Side-chain replacements in a minibinder against a bacterial RelE/ParE family toxin

The target was a bacterial type II toxin-antitoxin system toxin of the RelE/ParE family.

Target sequence: MSYRAEYTPLFGSNLIRYAGLRGRIFRRVKRVLENPYHNTERLGHEPGQANLRGCRSARIDRNFRLVFVICEECRAVPECEYCFCEGLPDQTVVFLTVGTHERAYALRESEAEYDQ

Starting binder: MTKEEAEAYLDEREEAIGPNAEAFYILIAYFLDGRGDDGEVFSEEDSEILIAVAERYVAEIEAQ

Modelled complex:
Amino acid sequence: MSYRAEYTPLFGSNLIRYAGLRGRIFRRVKRVLENPYHNTERLGHEPGQANLRGCRSARIDRNFRLVFVICEECRAVPECEYCFCEGLPDQTVVFLTVGTHERAYALRESEAEYDQ
Amino acid sequence: MTKEEAEAYLDEREEAIGPNAEAFYILIAYFLDGRGDDGEVFSEEDSEILIAVAERYVAEIEAQ
Repeated sequence: MSYRAEYTPLFGSNLIRYAGLRGRIFRRVKRVLENPYHNTERLGHEPGQANLRGCRSARIDRNFRLVFVICEECRAVPECEYCFCEGLPDQTVVFLTVGTHERAYALRESEAEYDQ
Repeated sequence: MTKEEAEAYLDEREEAIGPNAEAFYILIAYFLDGRGDDGEVFSEEDSEILIAVAERYVAEIEAQ
């Protein structure tokens, strides 16, 4: 019954940055894959911040968040800018990043600016 | 698996895609999930060895 997982380069780079938290991160990843709608928060678009509509977050602990999309959900949200689900089946979760609350939710603006 | 076997596995991946830290970032996530990106299944011991070698490869790429 588990969802399948896909991962992004940003998620992997943060697994290196947060090496001491890998056990906690993947325990939460496993729970997300069991039911990504349970105990997860839909994200939105706050003014002046990255547009996270179509994404969800899950708490790892007080300060750390796991940010992901559920492919059947994010494909149904036209404003979702991080839907990396083209060609992927339903019941797939793409993990976008992990980080502190502050870094996890702000990353798109700084990375997009830097990549451009 | 041995360290040398893990190096051979990762060398094949690097040969196919070039020295690309992003590819190894993705593989580290798969290895922590206990598998490869092509559906391979790895024991916890093998995954730890693969992760260690992949992290070294990333460090070498980023130091250049």

All structures and effects on binding described here were predicted by computer rather than measured.

1. The replacement I51L, in the binder's third helix, raised predicted affinity. Isoleucine only grazed the target's R22, and leucine did the same, so the contacts did not explain the gain. Leucine generally suits a helix better than the beta-branched isoleucine, which may have helped. L51 was carried forward.

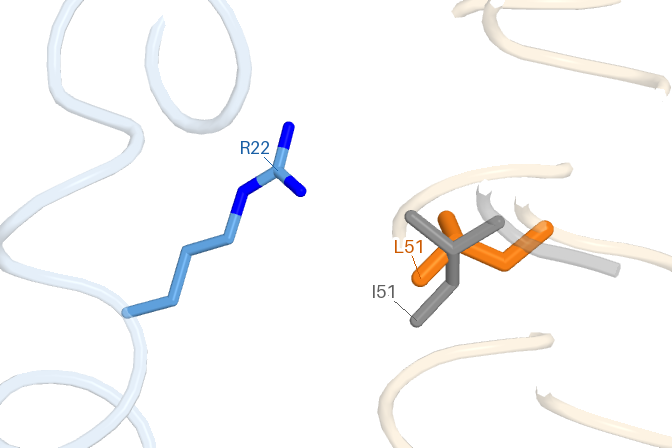
I51L beside target R22, with the old side chain in gray, the new one in orange and target residues in blue. Each close-up shows one of several predicted models, with close polar atoms joined by dashes; the text counts only contacts that most of the models share.

2. E22D, in the binder's second helix, was predicted to strengthen binding. Both glutamate and aspartate rested against the target's P9. The replacement kept the negative charge and shortened the side chain by one carbon, perhaps giving a neater fit beside the proline ring, although no new contact appeared. D22 joined L51 in the best design so far.

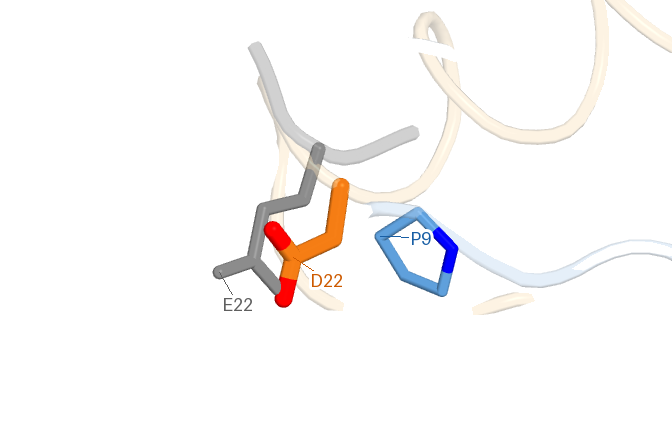
E22D next to target P9.

3. With I26V+I28V, both in the second helix, predicted affinity fell. The valines kept the partners of the isoleucines: target T8 and P9 for binder position 26, and target I16 for position 28. Each was a methyl group smaller, so the loss may have reflected looser packing at either site or both. The isoleucines stayed.

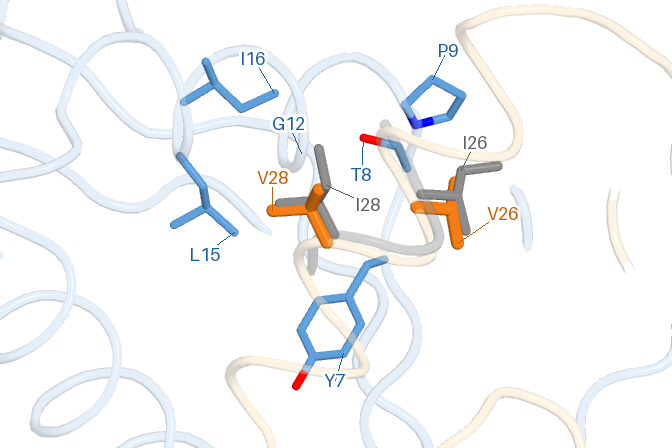
I26V+I28V with target Y7, T8, P9, G12, L15 and I16.

4. Y25D was predicted to weaken binding greatly, and was dropped. From the second helix, the binder's Y25 had lain across target P9, G12, S13 and I16. Glycine has no side chain, so G12 leaves room for a broad ring to lie close to the target helix. A short, charged aspartate probably could not cover this patch, and the variant could not be placed reliably on the target.

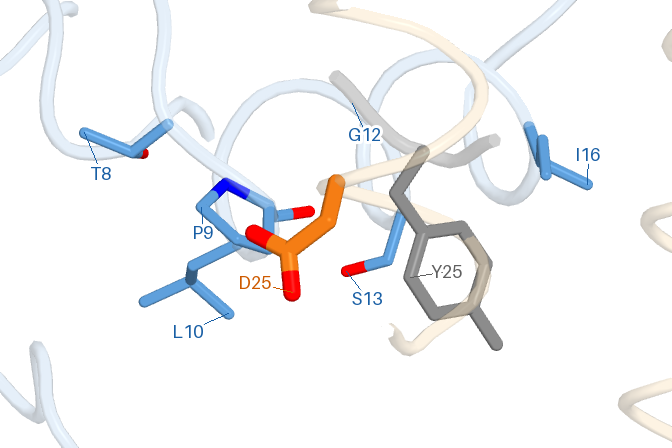
Y25D overlaid on the earlier design's pose, with target T8, P9, L10, G12, S13 and I16.

5. L32A, near the end of the second helix, left predicted affinity about level. Leucine had touched target L15, R22 and F26, whereas alanine reached only F26. Elsewhere, binder D33 gained a contact with target F26, and binder E55 took over from V58 against target I16. These shifts may have offset the lost bulk. Without a clear gain, L32 was retained.

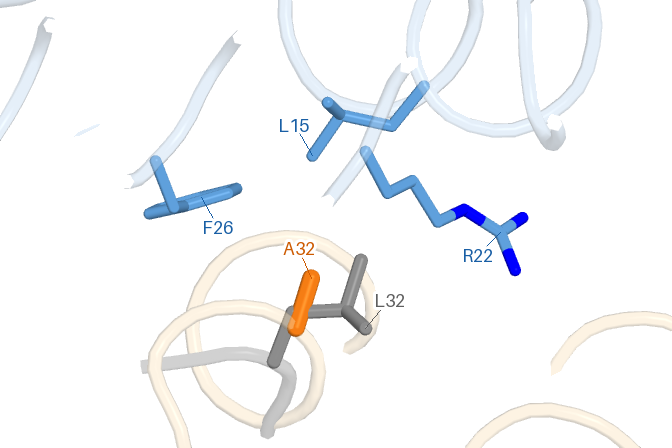
L32A with target L15, R22 and F26.

6. The pair Y25N+R35F was far inferior by the score and was discarded. It removed the binder's tyrosine ring from the patch around target G12, along with the loop arginine that had hydrogen-bonded to the backbone of target A5. No dependable binding arrangement emerged. Losing the ring might have been enough, as in round 4, but this round could not separate the two replacements.

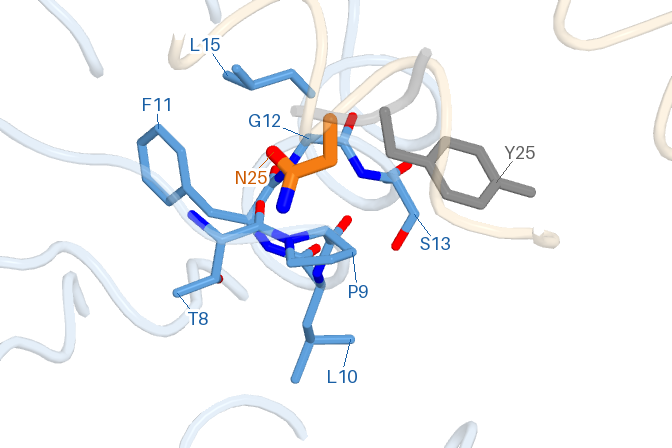
Y25N superimposed on the earlier pose, with target T8, P9, L10, F11, G12, S13 and L15.

7. Predicted affinity fell sharply with A29E+L32M, and neither was kept. The binder's A29, in the second helix, had nestled against target Y7 and F11, while L32 had met target L15, R22 and F26. The variant's position on the target was uncertain. Pushing a long, charged glutamate against two aromatic rings was the likelier problem, since methionine resembles leucine, but neither replacement was tested alone.

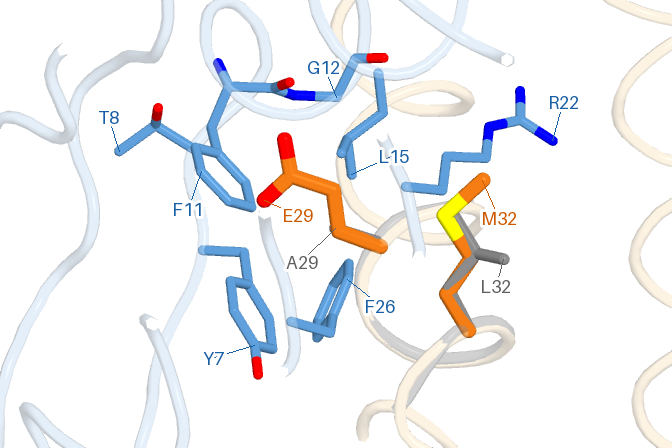
A29E+L32M laid over the earlier pose, with target Y7, T8, F11, G12, L15, R22 and F26.

8. I28D+L32F was predicted to weaken binding severely and was set aside. Binder I28 had made a hydrophobic contact with target I16, a poor partner for a carboxylate. Phenylalanine at binder position 32 may also have crowded the space that leucine had occupied beside target L15, R22 and F26. With no trustworthy model of the complex, either explanation remained possible.

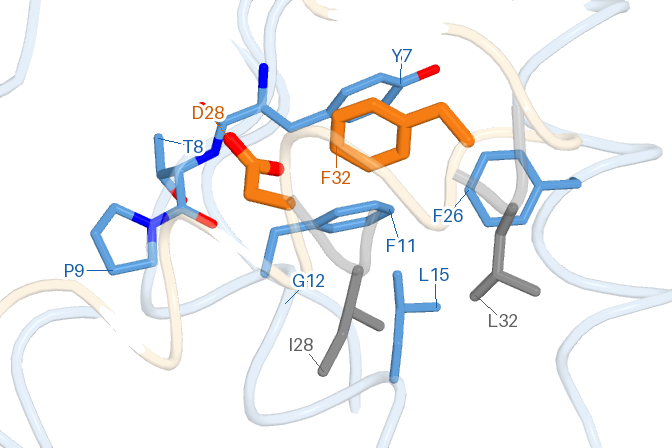
I28D+L32F overlaid on the earlier pose, with target Y7, T8, P9, F11, G12, L15 and F26.

9. D33S, at the end of the second helix, was about equal by the score. Aspartate had both hydrogen-bonded to target Y7 and leaned against it, while serine touched target F26 instead. Binder R35 also lost its bond to the target's A5 backbone, and binder V58 lost touch with target I16. The contacts did not explain why these losses cost so little. The best design so far kept D33.

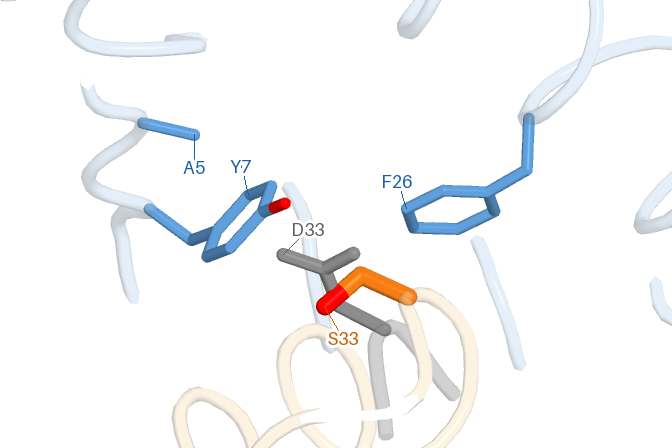
D33S with target A5, Y7 and F26.

10. D22A+Y25E brought a steep fall in predicted affinity and was rejected. Both original binder residues had touched target P9, and Y25 had also covered target G12, S13 and I16. The variant found no convincing placement. The result fitted the idea that a polar side chain could not stand in for the ring, although the alanine may have contributed.

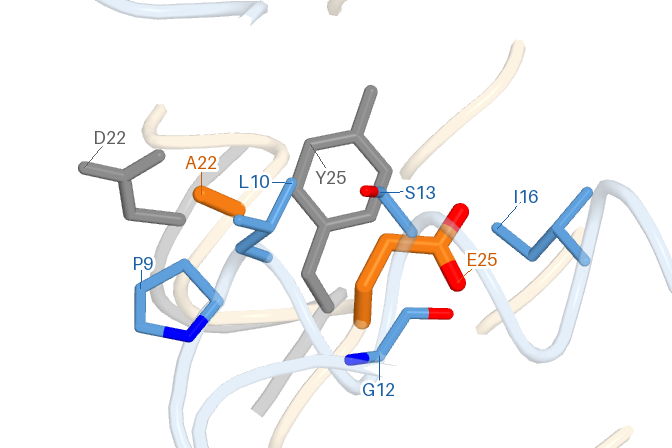
D22A+Y25E superimposed on the earlier pose, with target P9, L10, G12, S13 and I16.

11. Y30W, in the second helix, made little difference to predicted affinity. Tyrosine had hydrogen-bonded to target E6 and rested on Y7. Tryptophan spread across A5, E6 and Y7 of the target strand but made no such bond, and binder R35 lost its own bond to the A5 backbone. Wider packing may have balanced the missing polar contacts. Y30 remained.

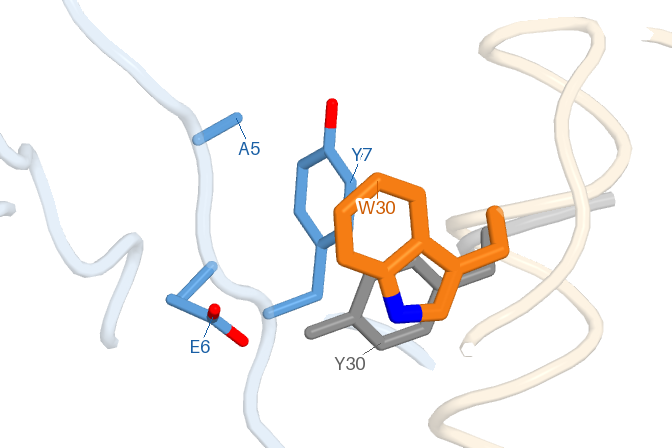
Y30W with target A5, E6 and Y7.

12. R35I, in the loop after the second helix, was far inferior by the score. Arginine had hydrogen-bonded to the backbone of target A5, whereas isoleucine made no lasting contact. Binder D33 gained a contact with target F26, and binder V58 lost its contact with target I16. The A5 bond had vanished at little cost in rounds 9 and 11, so its loss alone was an unlikely explanation. Arginine's positive charge near target E6, or its suitability for the loop, may also have mattered. R35 was kept.

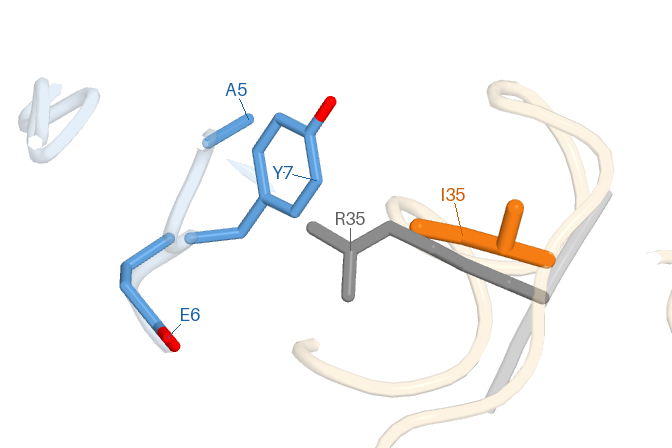
R35I with target A5, E6 and Y7.

13. D22T+L32Q was predicted to weaken binding greatly and went no further. Threonine replaced the binder's aspartate beside target P9, and glutamine put a polar amide where leucine had met target L15, R22 and F26. No reliable complex was obtained. Because alanine had been tolerated at position 32, lost leucine packing was probably not the whole cause. The amide, the threonine or both could have been responsible.

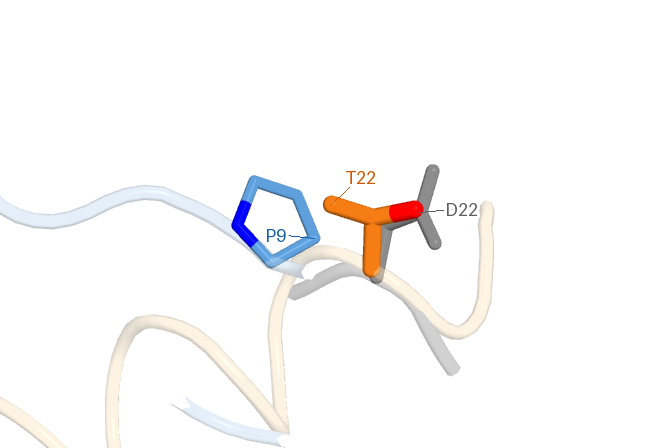
D22T laid over the earlier pose, beside target P9.

14. With A16K+D33E, predicted affinity rose. Binder position 16, in the first helix, had no persistent target contact as alanine or lysine. At position 33, the longer glutamate kept the hydrogen bond and packing with target Y7 while also reaching target F26. Binder R35 gained a salt bridge to target E6, although binder V58 left target I16. The new contacts suggested a benefit from E33, but an indirect effect of K16 could not be excluded. Both replacements entered the best design so far.

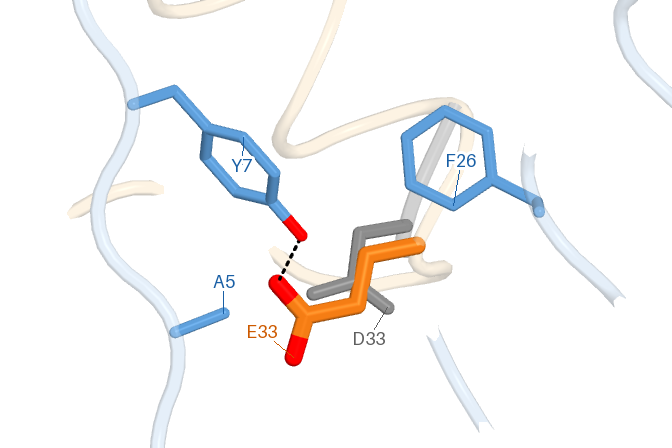
D33E with target A5, Y7 and F26.

15. Y30R was inferior by the score and was not adopted. Tyrosine had hydrogen-bonded to target E6 and lain against E6 and Y7. Arginine formed a salt bridge with E6 and still touched Y7, but binder R35 lost both its own salt bridge to E6 and its bond to the target's A5 backbone. The two arginines may have competed for one carboxylate, so that the new salt bridge merely displaced existing interactions.

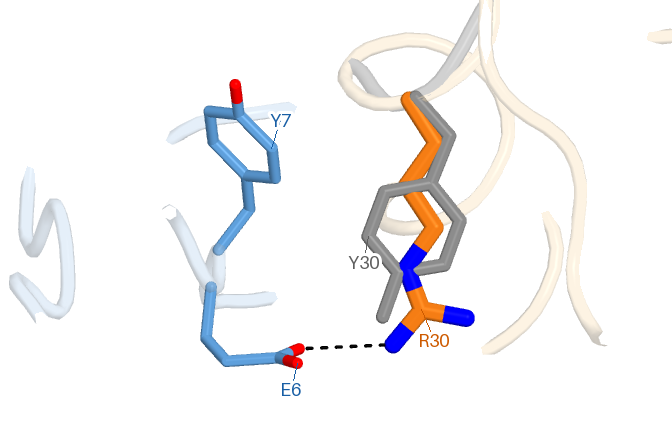
Y30R with target E6 and Y7.

16. Y9F, in the binder's first helix, lowered predicted affinity sharply and was discarded. The tyrosine had made no sustained contact with the target, yet without its hydroxyl group the binder could not be positioned with confidence. Interface contacts offered no explanation, though the hydroxyl may have supported the binder's own fold.

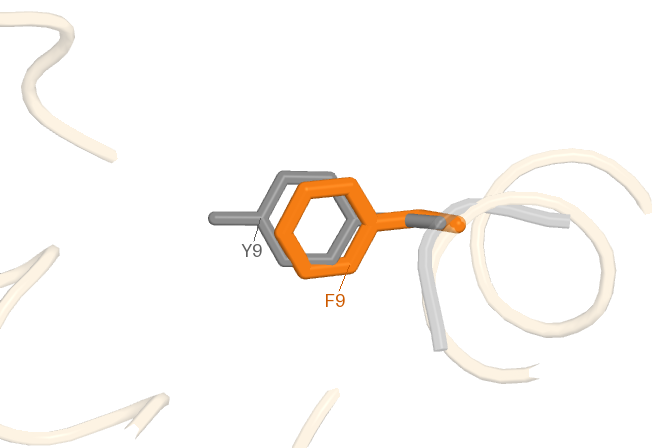
Y9F overlaid on the earlier pose, with no target residue near enough to be drawn.

The best design overall came from round 14 and carried A16K+E22D+D33E+I51L. It was far superior to the starting binder by the score, and its interface was predicted with confidence.

Final binder: MTKEEAEAYLDEREEKIGPNADAFYILIAYFLEGRGDDGEVFSEEDSEILLAVAERYVAEIEAQ

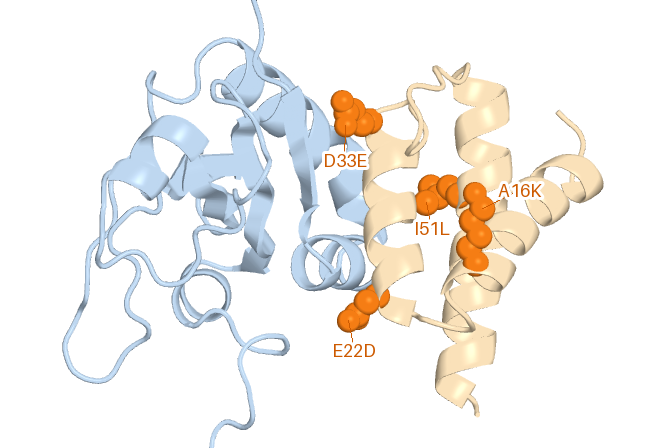
The final complex, with the target in pale blue, the binder in pale orange and the side chains that differ from the start as orange spheres.

Against this target, the predictions favored an interface carried by the binder's second helix and the loop after it. The nonpolar part called for a broad ring at binder Y25, over target P9, G12, S13 and I16. Isoleucines were preferred to a pair of valines at position 26, against target T8 and P9, and position 28, against target L15 and I16. A small A29 appeared to suit target Y7 and F11. Position 32 accepted leucine or alanine, and aspartate was favored over glutamate at position 22.

Along the target strand, the predictions favored an aromatic residue at binder position 30 and arginine at 35, sharing target E6, with R35 also bonding to the A5 backbone. Binder E33, introduced together with K16, spanned target Y7 and F26. From the third helix, E55 paired with target R22, though it was never varied, and leucine was preferred at nearby position 51.

The predictions argued against polar substitutes for binder Y25, a second arginine at position 30, isoleucine at 35 and removal of the Y9 hydroxyl. Acidic residues at 28 or 29 also looked unfavorable, although that evidence came only from paired replacements.